Engineer: The target is the bacterial putative sulfur carrier protein CysO.

Target sequence: MAVEVRIPTILRTYTGGAKAVAGDGGTLAEVIDDVESRHPGLKARLVEEAGLRRFVNVYVNDEDVRFTGGLGAPTADGDVVVVLPAVAGGC

Starting minibinder: SLYVLLYYIPMLLSQLNPGASYSSIEDNAEKIYNELKKKYPGKSDLEILKILYPDDYEEIKKVI

The predicted pose of the binder on its target:
């Protein structure tokens, strides 16, 4: 069983319209690399030289990865990763 | 939660304009946000997001 990665509307052109794709990995970085191998171009929209791109938020099981290790945040089979535009800095 | 739509717009703009600087994206996002607030008077940021991007709205609700 893999990690489910949910894709925001603006990025679905990279997944052929799919709202979610599967990825394998023990960290967010590994999951993103695995998804990239099947959906070329998607990683560049999520990741830049310094980590996750500005204006992109990622949640693992509803927790903002900024508080759980960024690209190094742990993931496990059955986890849900949600990629969203940034939604709040201090709500 | 107060400015959900304003924080949402920069990602849209960065994807539509991949060569744009972050500062120009932020400036344009404020302009678009203000225009959306005028177009949907009396509607909250979340209500506007639900109208325009309902799938993203459903995910965002879970984390705010």
């Amino acid at each position: 069983m893999a990690v489910e990665v949910r894709i925001p509307t603006i990025l679905r052109t990279y997944t052929g319209g799919a709202k979610a794709v599967a990825g394998d990995g023990g960290t967010l970085a590994e999951v993103i690399d695995d998804v990239e191998s099947r959906h070329p171009g998607l990683k560049a929209r999520l990741v830049e030289e310094a980590g996750l791109r500005r204006f992109v938020n990622v949640y693992v099981n509803d927790e903002d990865v900024r508080f759980t290790g960024g690209l190094g945040a742990p993931t496990a089979d059955g986890d849900v990763v949600v990629v969203l535009p940034a939604v709040a800095g201090g709500c | 939660s107060l400015y959900v739509l304003l924080y949402y717009i920069p990602m849209l703009l960065s994807q539509l304009n991949p060569g744009a600087s972050y500062s120009s994206i932020e400036d344009n996002a404020e302009k678009i946000y203000n225009e959306l607030k005028k177009k949907y008077p009396g509607k909250s940021d979340l209500e506007i997001l639900k109208i325009l991007y309902p799938d993203d709205y459903e995910e965002i609700k879970k984390v705010i």

Analyst: All structures and binding changes here are computed predictions, not measurements.

Engineer: How does the first round, P18E/E26D/E59S in the binder, fare?

Analyst: The calculation disfavors it, so the starting design stays as the template. There, binder Glu26 and Glu59 form salt bridges with target Arg54 and Arg6, while Pro18 grazes target Arg45. Shortening one acid and removing the other may cost those bridges, but the variant cannot be placed reliably enough to tell.

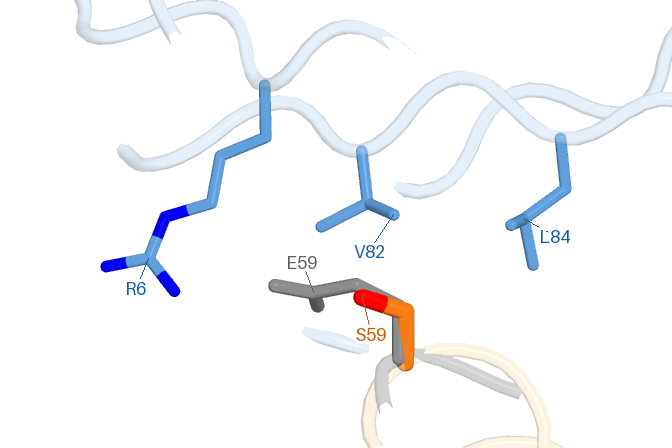
E59S is shown with the old side chain in gray, the new in orange, and target Arg6, Val82 and Leu84 in blue. Dashes in these pictures mark polar contacts in a single prediction; the discussion ignores those that don't recur across predictions.

Engineer: What about L12Y/P18Q/I60L?

Analyst: The modelled interaction gets weaker. In the template, binder Leu12 rests against target Ile10, and binder Ile60 against target Leu84. Differently shaped side chains may fit these hydrophobic spots poorly, though the variant's position is uncertain and no single mutation can be blamed.

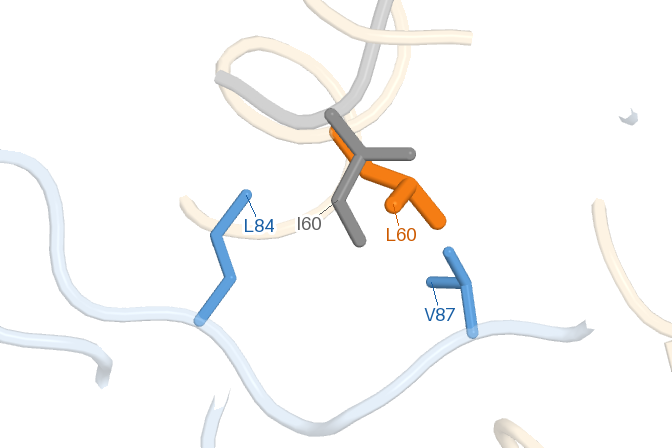
I60L is shown with target Leu84 and Val87.

Engineer: What does P10A do alone?

Analyst: It is favored by the calculation and becomes the template. Binder Ala10 touches target Phe55 just as proline does. Elsewhere, the backbone of binder Gln15 gains a hydrogen bond to target Arg45, and binder Tyr53 leaves target Thr9. Proline lacks the backbone hydrogen that helices use for bonding, so alanine plausibly steadies the first helix.

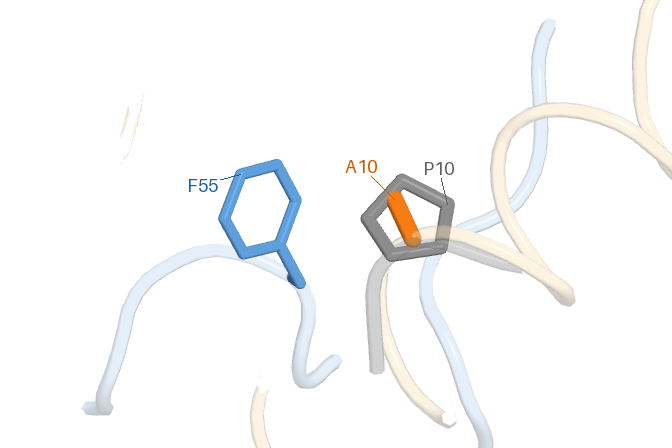
P10A is shown beside target Phe55.

Engineer: And Y7F/E26Y on that template?

Analyst: That pair is disfavored by the calculation. Binder Tyr7 touches target Ala86, Val87 and Ala88, whereas Phe7 reaches only Ala88. Binder Tyr26 still meets target Phe55 but lacks glutamate's salt bridge to target Arg54. Either loss could matter.

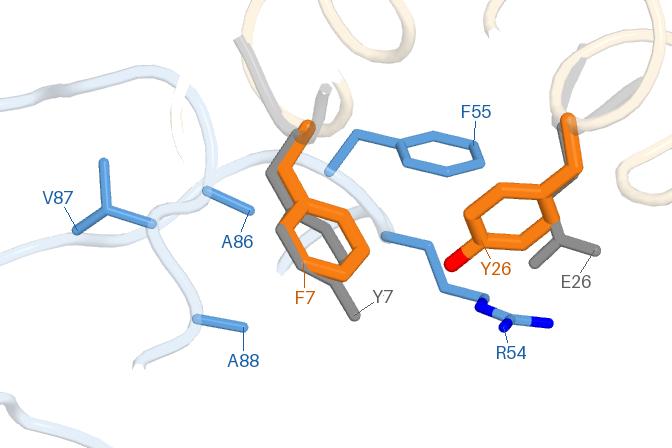
Y7F/E26Y is shown with target Arg54, Phe55, Ala86, Val87 and Ala88.

Engineer: What happens with Y3D/L12P/Q15M?

Analyst: It weakens the modelled interaction. Binder Gln15 lies against target Ile10, Leu11 and Arg45, hydrogen bonding with the arginine, while Met15 keeps only the Leu11 contact. Binder Pro12 still touches target Ile10 but may distort the helix, and binder Leu16 loses that same partner. Position 3 makes no lasting contact either way.

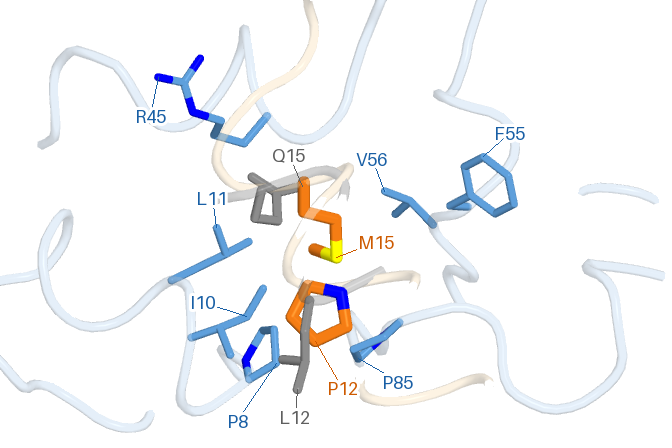
Q15M and L12P are shown with target residues including Ile10, Leu11 and Arg45.

Engineer: How about S14Y/E26I?

Analyst: The calculation disfavors this too. Binder Tyr14 keeps serine's contact with target Phe55 and adds Arg53, but binder Ile26 cannot form the salt bridge to target Arg54. Binder Tyr7 and Leu16 also lose target Val87 and Ile10, respectively. The missing charge at position 26 is a recurring suspect, though never an isolated one.

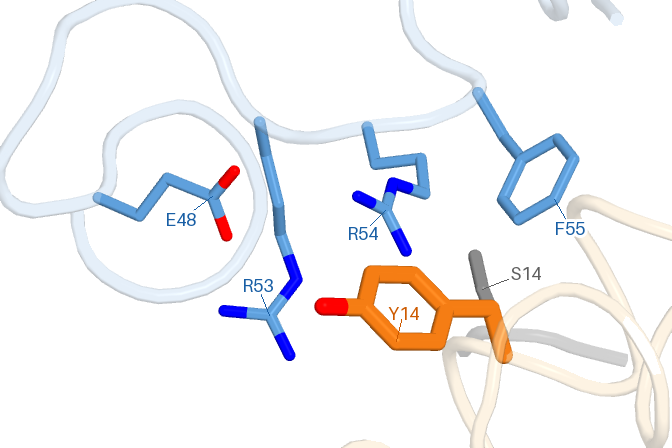
S14Y is shown with target Glu48, Arg53, Arg54 and Phe55.

Engineer: What comes of Y3E?

Analyst: The modelled interaction gets weaker. Binder Tyr3, in a loop, has no consistent partner, while Glu3 pairs with target Arg12 and the binder sits differently. The new bridge alone does not explain the result, but it may come at the expense of a better overall arrangement.

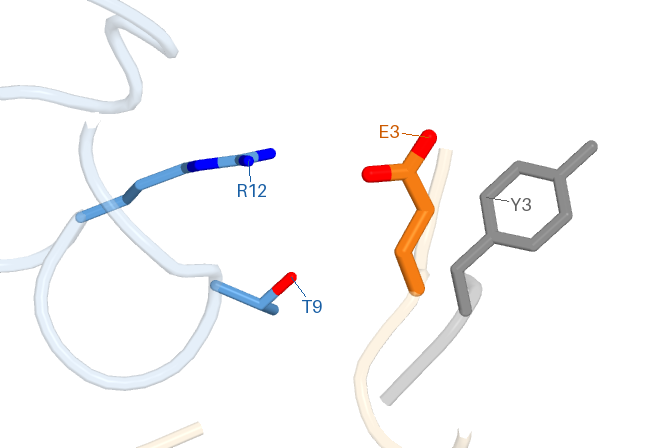
Y3E is shown with target Thr9 and Arg12, with the old binder laid onto the new pose.

Engineer: And the round with Y8F/D56E/I60E?

Analyst: It is strongly disfavored by the calculation, with no dependable placement. In the template, binder Tyr8 touches target Pro85, and binder Asp56 hydrogen bonds to target Thr9 and pairs with Arg12. A longer acid may overshoot that network, while Glu60 would put a charge where isoleucine meets the hydrophobic target Leu84.

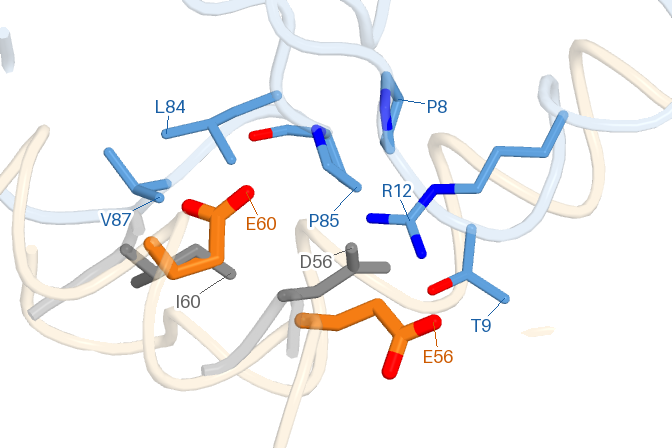
D56E and I60E are shown on the earlier design's pose, with target residues including Thr9, Arg12 and Leu84.

Engineer: What does M11V/I60N give?

Analyst: A much weaker modelled interaction, again without a trustworthy binding position. Binder Met11 reaches among target Leu11, Phe55, Val56 and Pro85. Valine may be too short for that hydrophobic patch, and the polar Asn60 may suit target Leu84 poorly.

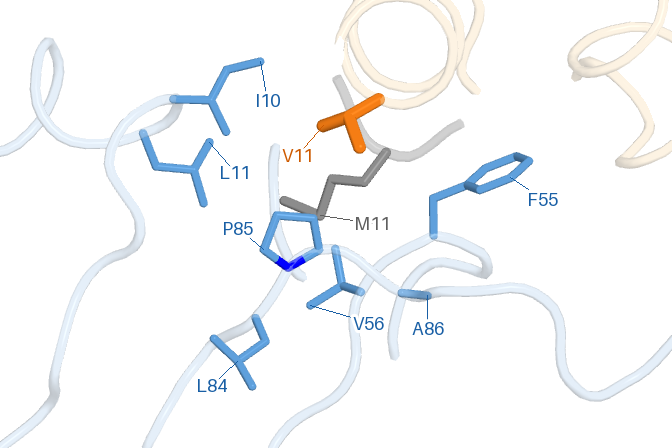
M11V is shown with target residues including Leu11, Phe55, Val56 and Pro85.

Engineer: How does M11F/L12V/Q15L compare?

Analyst: The modelled interaction is essentially unchanged, so the P10A template stays. Binder Phe11 keeps target Val56 and Pro85, exchanging Leu11 and Phe55 for Pro8, Val83 and Leu84. Binder Val12 still touches target Ile10. Binder Leu15 keeps glutamine's neighbors but not its side-chain hydrogen bonds. Gains and losses may cancel, or all may be small.

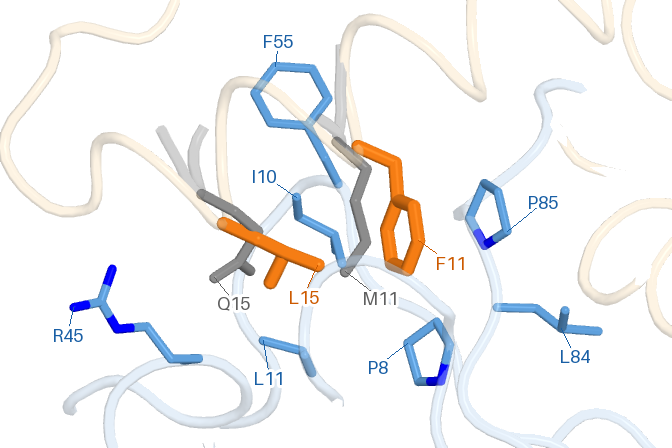
M11F and Q15L are shown with target residues including Pro8, Ile10, Arg45, Leu84 and Pro85.

Engineer: What about D55W?

Analyst: The calculation disfavors it heavily. Binder Asp55 forms salt bridges with target Arg12 and Lys19. Tryptophan touches both, along with target Arg6, Ile7 and Pro8, but offers no charge, and binder Asp56 also loses its bridge to Arg12. On this basic patch, broader contact apparently cannot replace charge pairing.

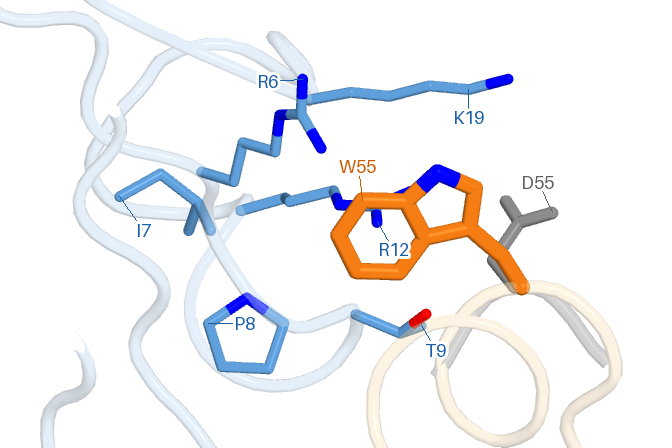
D55W is shown with target Arg6, Ile7, Pro8, Thr9, Arg12 and Lys19.

Engineer: And M11F/Q15I/Y22D?

Analyst: The modelled interaction gets stronger, and all three mutations enter the template. Binder Phe11 keeps target Val56 and Pro85 while trading Leu11 and Phe55 for Pro8 and Ile10. Binder Ile15 lies against target Ile10, Leu11 and Arg45 without glutamine's hydrogen bonds. Binder Asp22 swaps tyrosine's hydrogen bond to target Glu48 for a salt bridge to Arg54, and the backbone of binder Ser14 gains a hydrogen bond to target Arg53. Since M11F also appears in a neutral round, its companions probably matter.

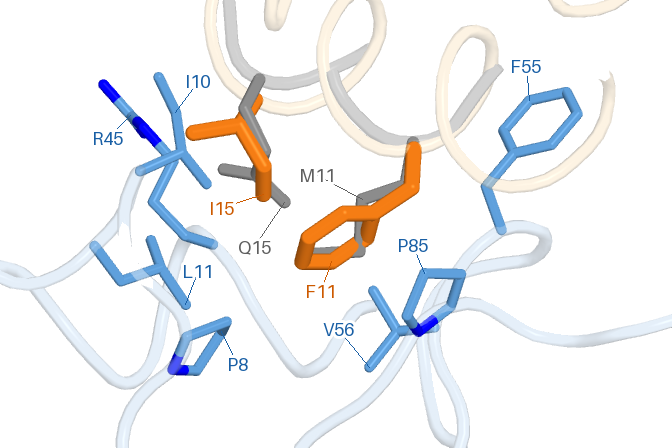
M11F and Q15I are shown with target residues including Pro8, Ile10, Leu11, Arg45, Val56 and Pro85.

Engineer: What happens with Y7D/I64Q?

Analyst: The calculation favors it, making it the new template. Binder Asp7 keeps tyrosine's contact with target Val87 and now hydrogen bonds to the backbone of Ala88. Binder position 64 has no persistent contact before or after, so Asp7 is the likelier contributor, although this round does not separate them.

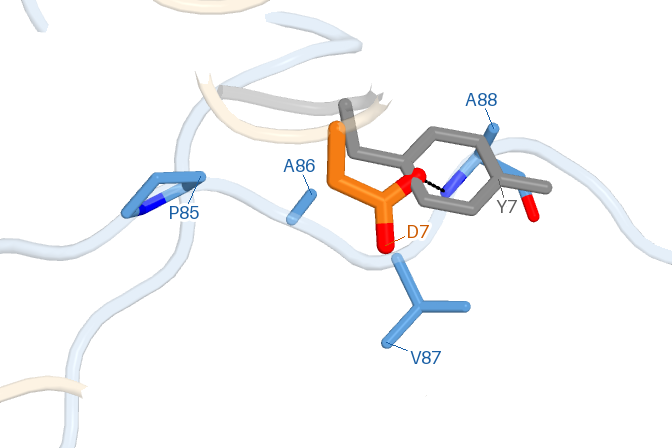
Y7D is shown with target Pro85, Ala86, Val87 and Ala88.

Engineer: How does S1M/D7F/F11V fare?

Analyst: The modelled interaction gets far weaker. Binder Met1 picks up target Ala88, but binder Phe7 cannot make aspartate's hydrogen bond there. Binder Val11 touches target Phe55 and Pro85, giving up Pro8, Ile10 and Val56, while binder Ile15 shifts off target Leu11 and Arg45. Both rounds containing Val11 fall sharply, suggesting that this position needs a larger side chain.

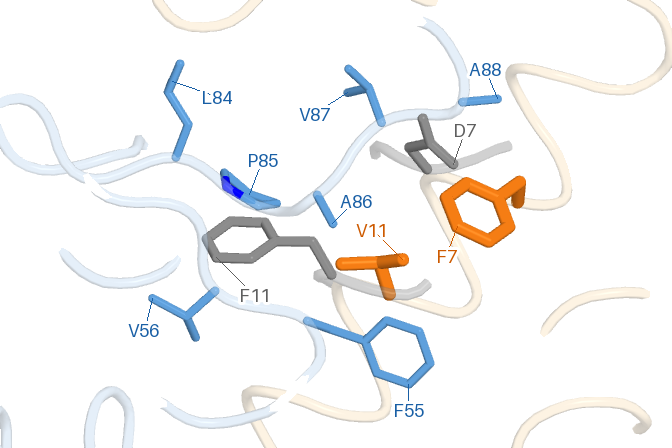
F11V and D7F are shown with target residues including Phe55, Val56, Pro85, Val87 and Ala88.

Engineer: What about D7Y/L12V/I15Q?

Analyst: It is strongly disfavored by the calculation. Binder Tyr7 lacks the hydrogen bond to target Ala88, and binder Val12 falls away from target Ile10. Binder Gln15 bonds to the backbone of target Arg45, but binder Ser14 loses its bond to target Arg53. Val12 keeps its contact in the earlier neutral round, so its effect may depend on its neighbors.

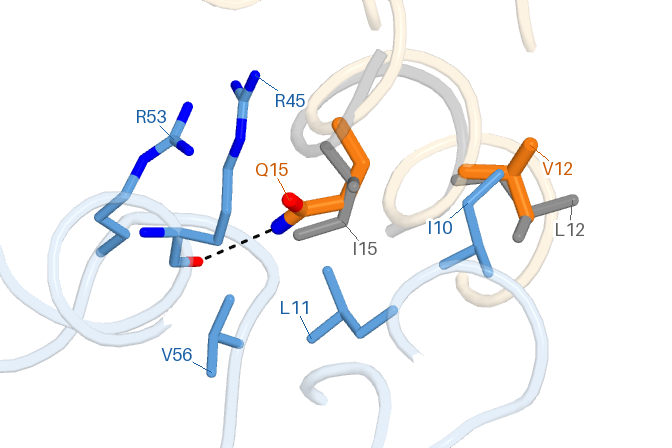
I15Q and L12V are shown with target Ile10, Leu11, Arg45, Arg53 and Val56.

Engineer: What does D55E do?

Analyst: The modelled interaction holds about level, and the template keeps Asp55. Binder Glu55 preserves the salt bridges to target Arg12 and Lys19. Binder Asp56 loses its Arg12 bridge, just as with D55W, so the drop with tryptophan more likely comes from position 55 itself.

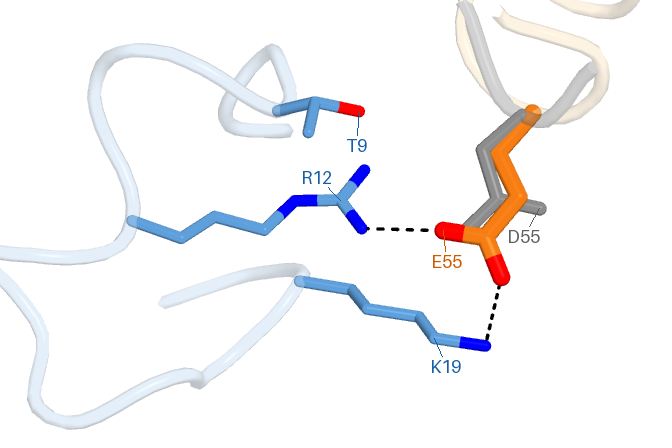
D55E is shown with target Thr9, Arg12 and Lys19.

Engineer: And I15V/K62S/V63I?

Analyst: This makes the modelled interaction much weaker. Binder Val15 keeps isoleucine's partners and adds a backbone hydrogen bond to target Arg45. Binder Ser62 removes a positive charge near target Arg6, and binder Ile63 adds target Val82 to valine's contacts with Tyr59 and Leu84. These changes look harmless or helpful, so the contacts leave the drop unexplained.

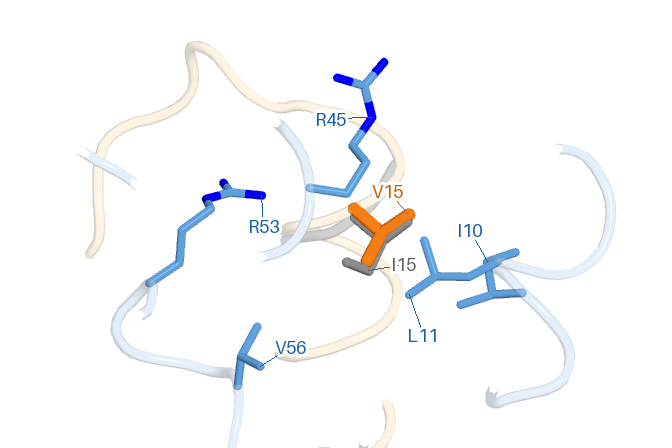
I15V is shown with target Ile10, Leu11, Arg45, Arg53 and Val56.

Engineer: Which design comes out best overall?

Analyst: The template carrying Y7D/P10A/M11F/Q15I/Y22D/I64Q. The calculation favors it over the start by a wide margin and predicts its interface confidently.

Final sequence: SLYVLLDYIAFLLSILNPGASDSSIEDNAEKIYNELKKKYPGKSDLEILKILYPDDYEEIKKVQ

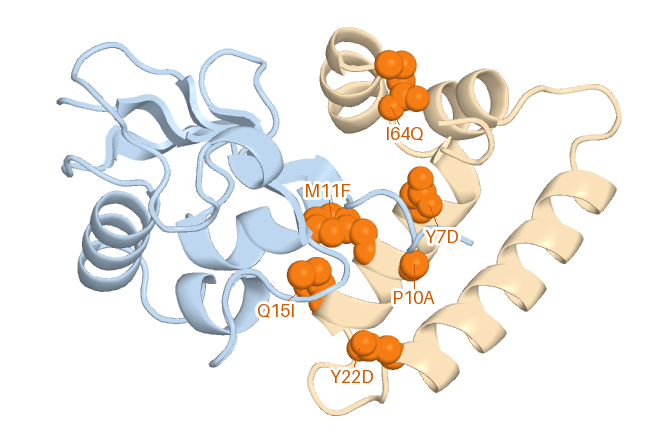
The whole final complex is shown with the target in pale blue, the binder in pale orange, and side chains that differ from the start as orange spheres.

Engineer: What does this target want from a binder?

Analyst: The predictions favor a hydrophobic face on the binder's first helix: alanine at 10 against target Phe55, a large side chain such as phenylalanine at 11 against target Val56 and Pro85, and Leu12 and Ile15 around target Ile10. They also favor designs with binder Asp7 bonding to the backbone of target Ala88.

Around that core, they favor acids facing the target's basic residues: binder Asp22 and Glu26 near Arg54, aspartate or glutamate at 55 for Arg12 and Lys19, and Glu59 for Arg6. In the final model, Glu26 holds the Arg54 bridge while Asp22 simply touches it. Binder Asp56 bonds to target Thr9, and binder Ile60 and Val63 cover target Pro85, Leu84 and Tyr59.

The predictions argue against proline within the first helix, valine at 11, glutamate at 3, uncharged replacements at 26 or 55, and the substitutions tried at 60. The evidence is clearest at 3, 10 and 55, where single mutations are compared, and the rest is inferred from contacts and combined changes.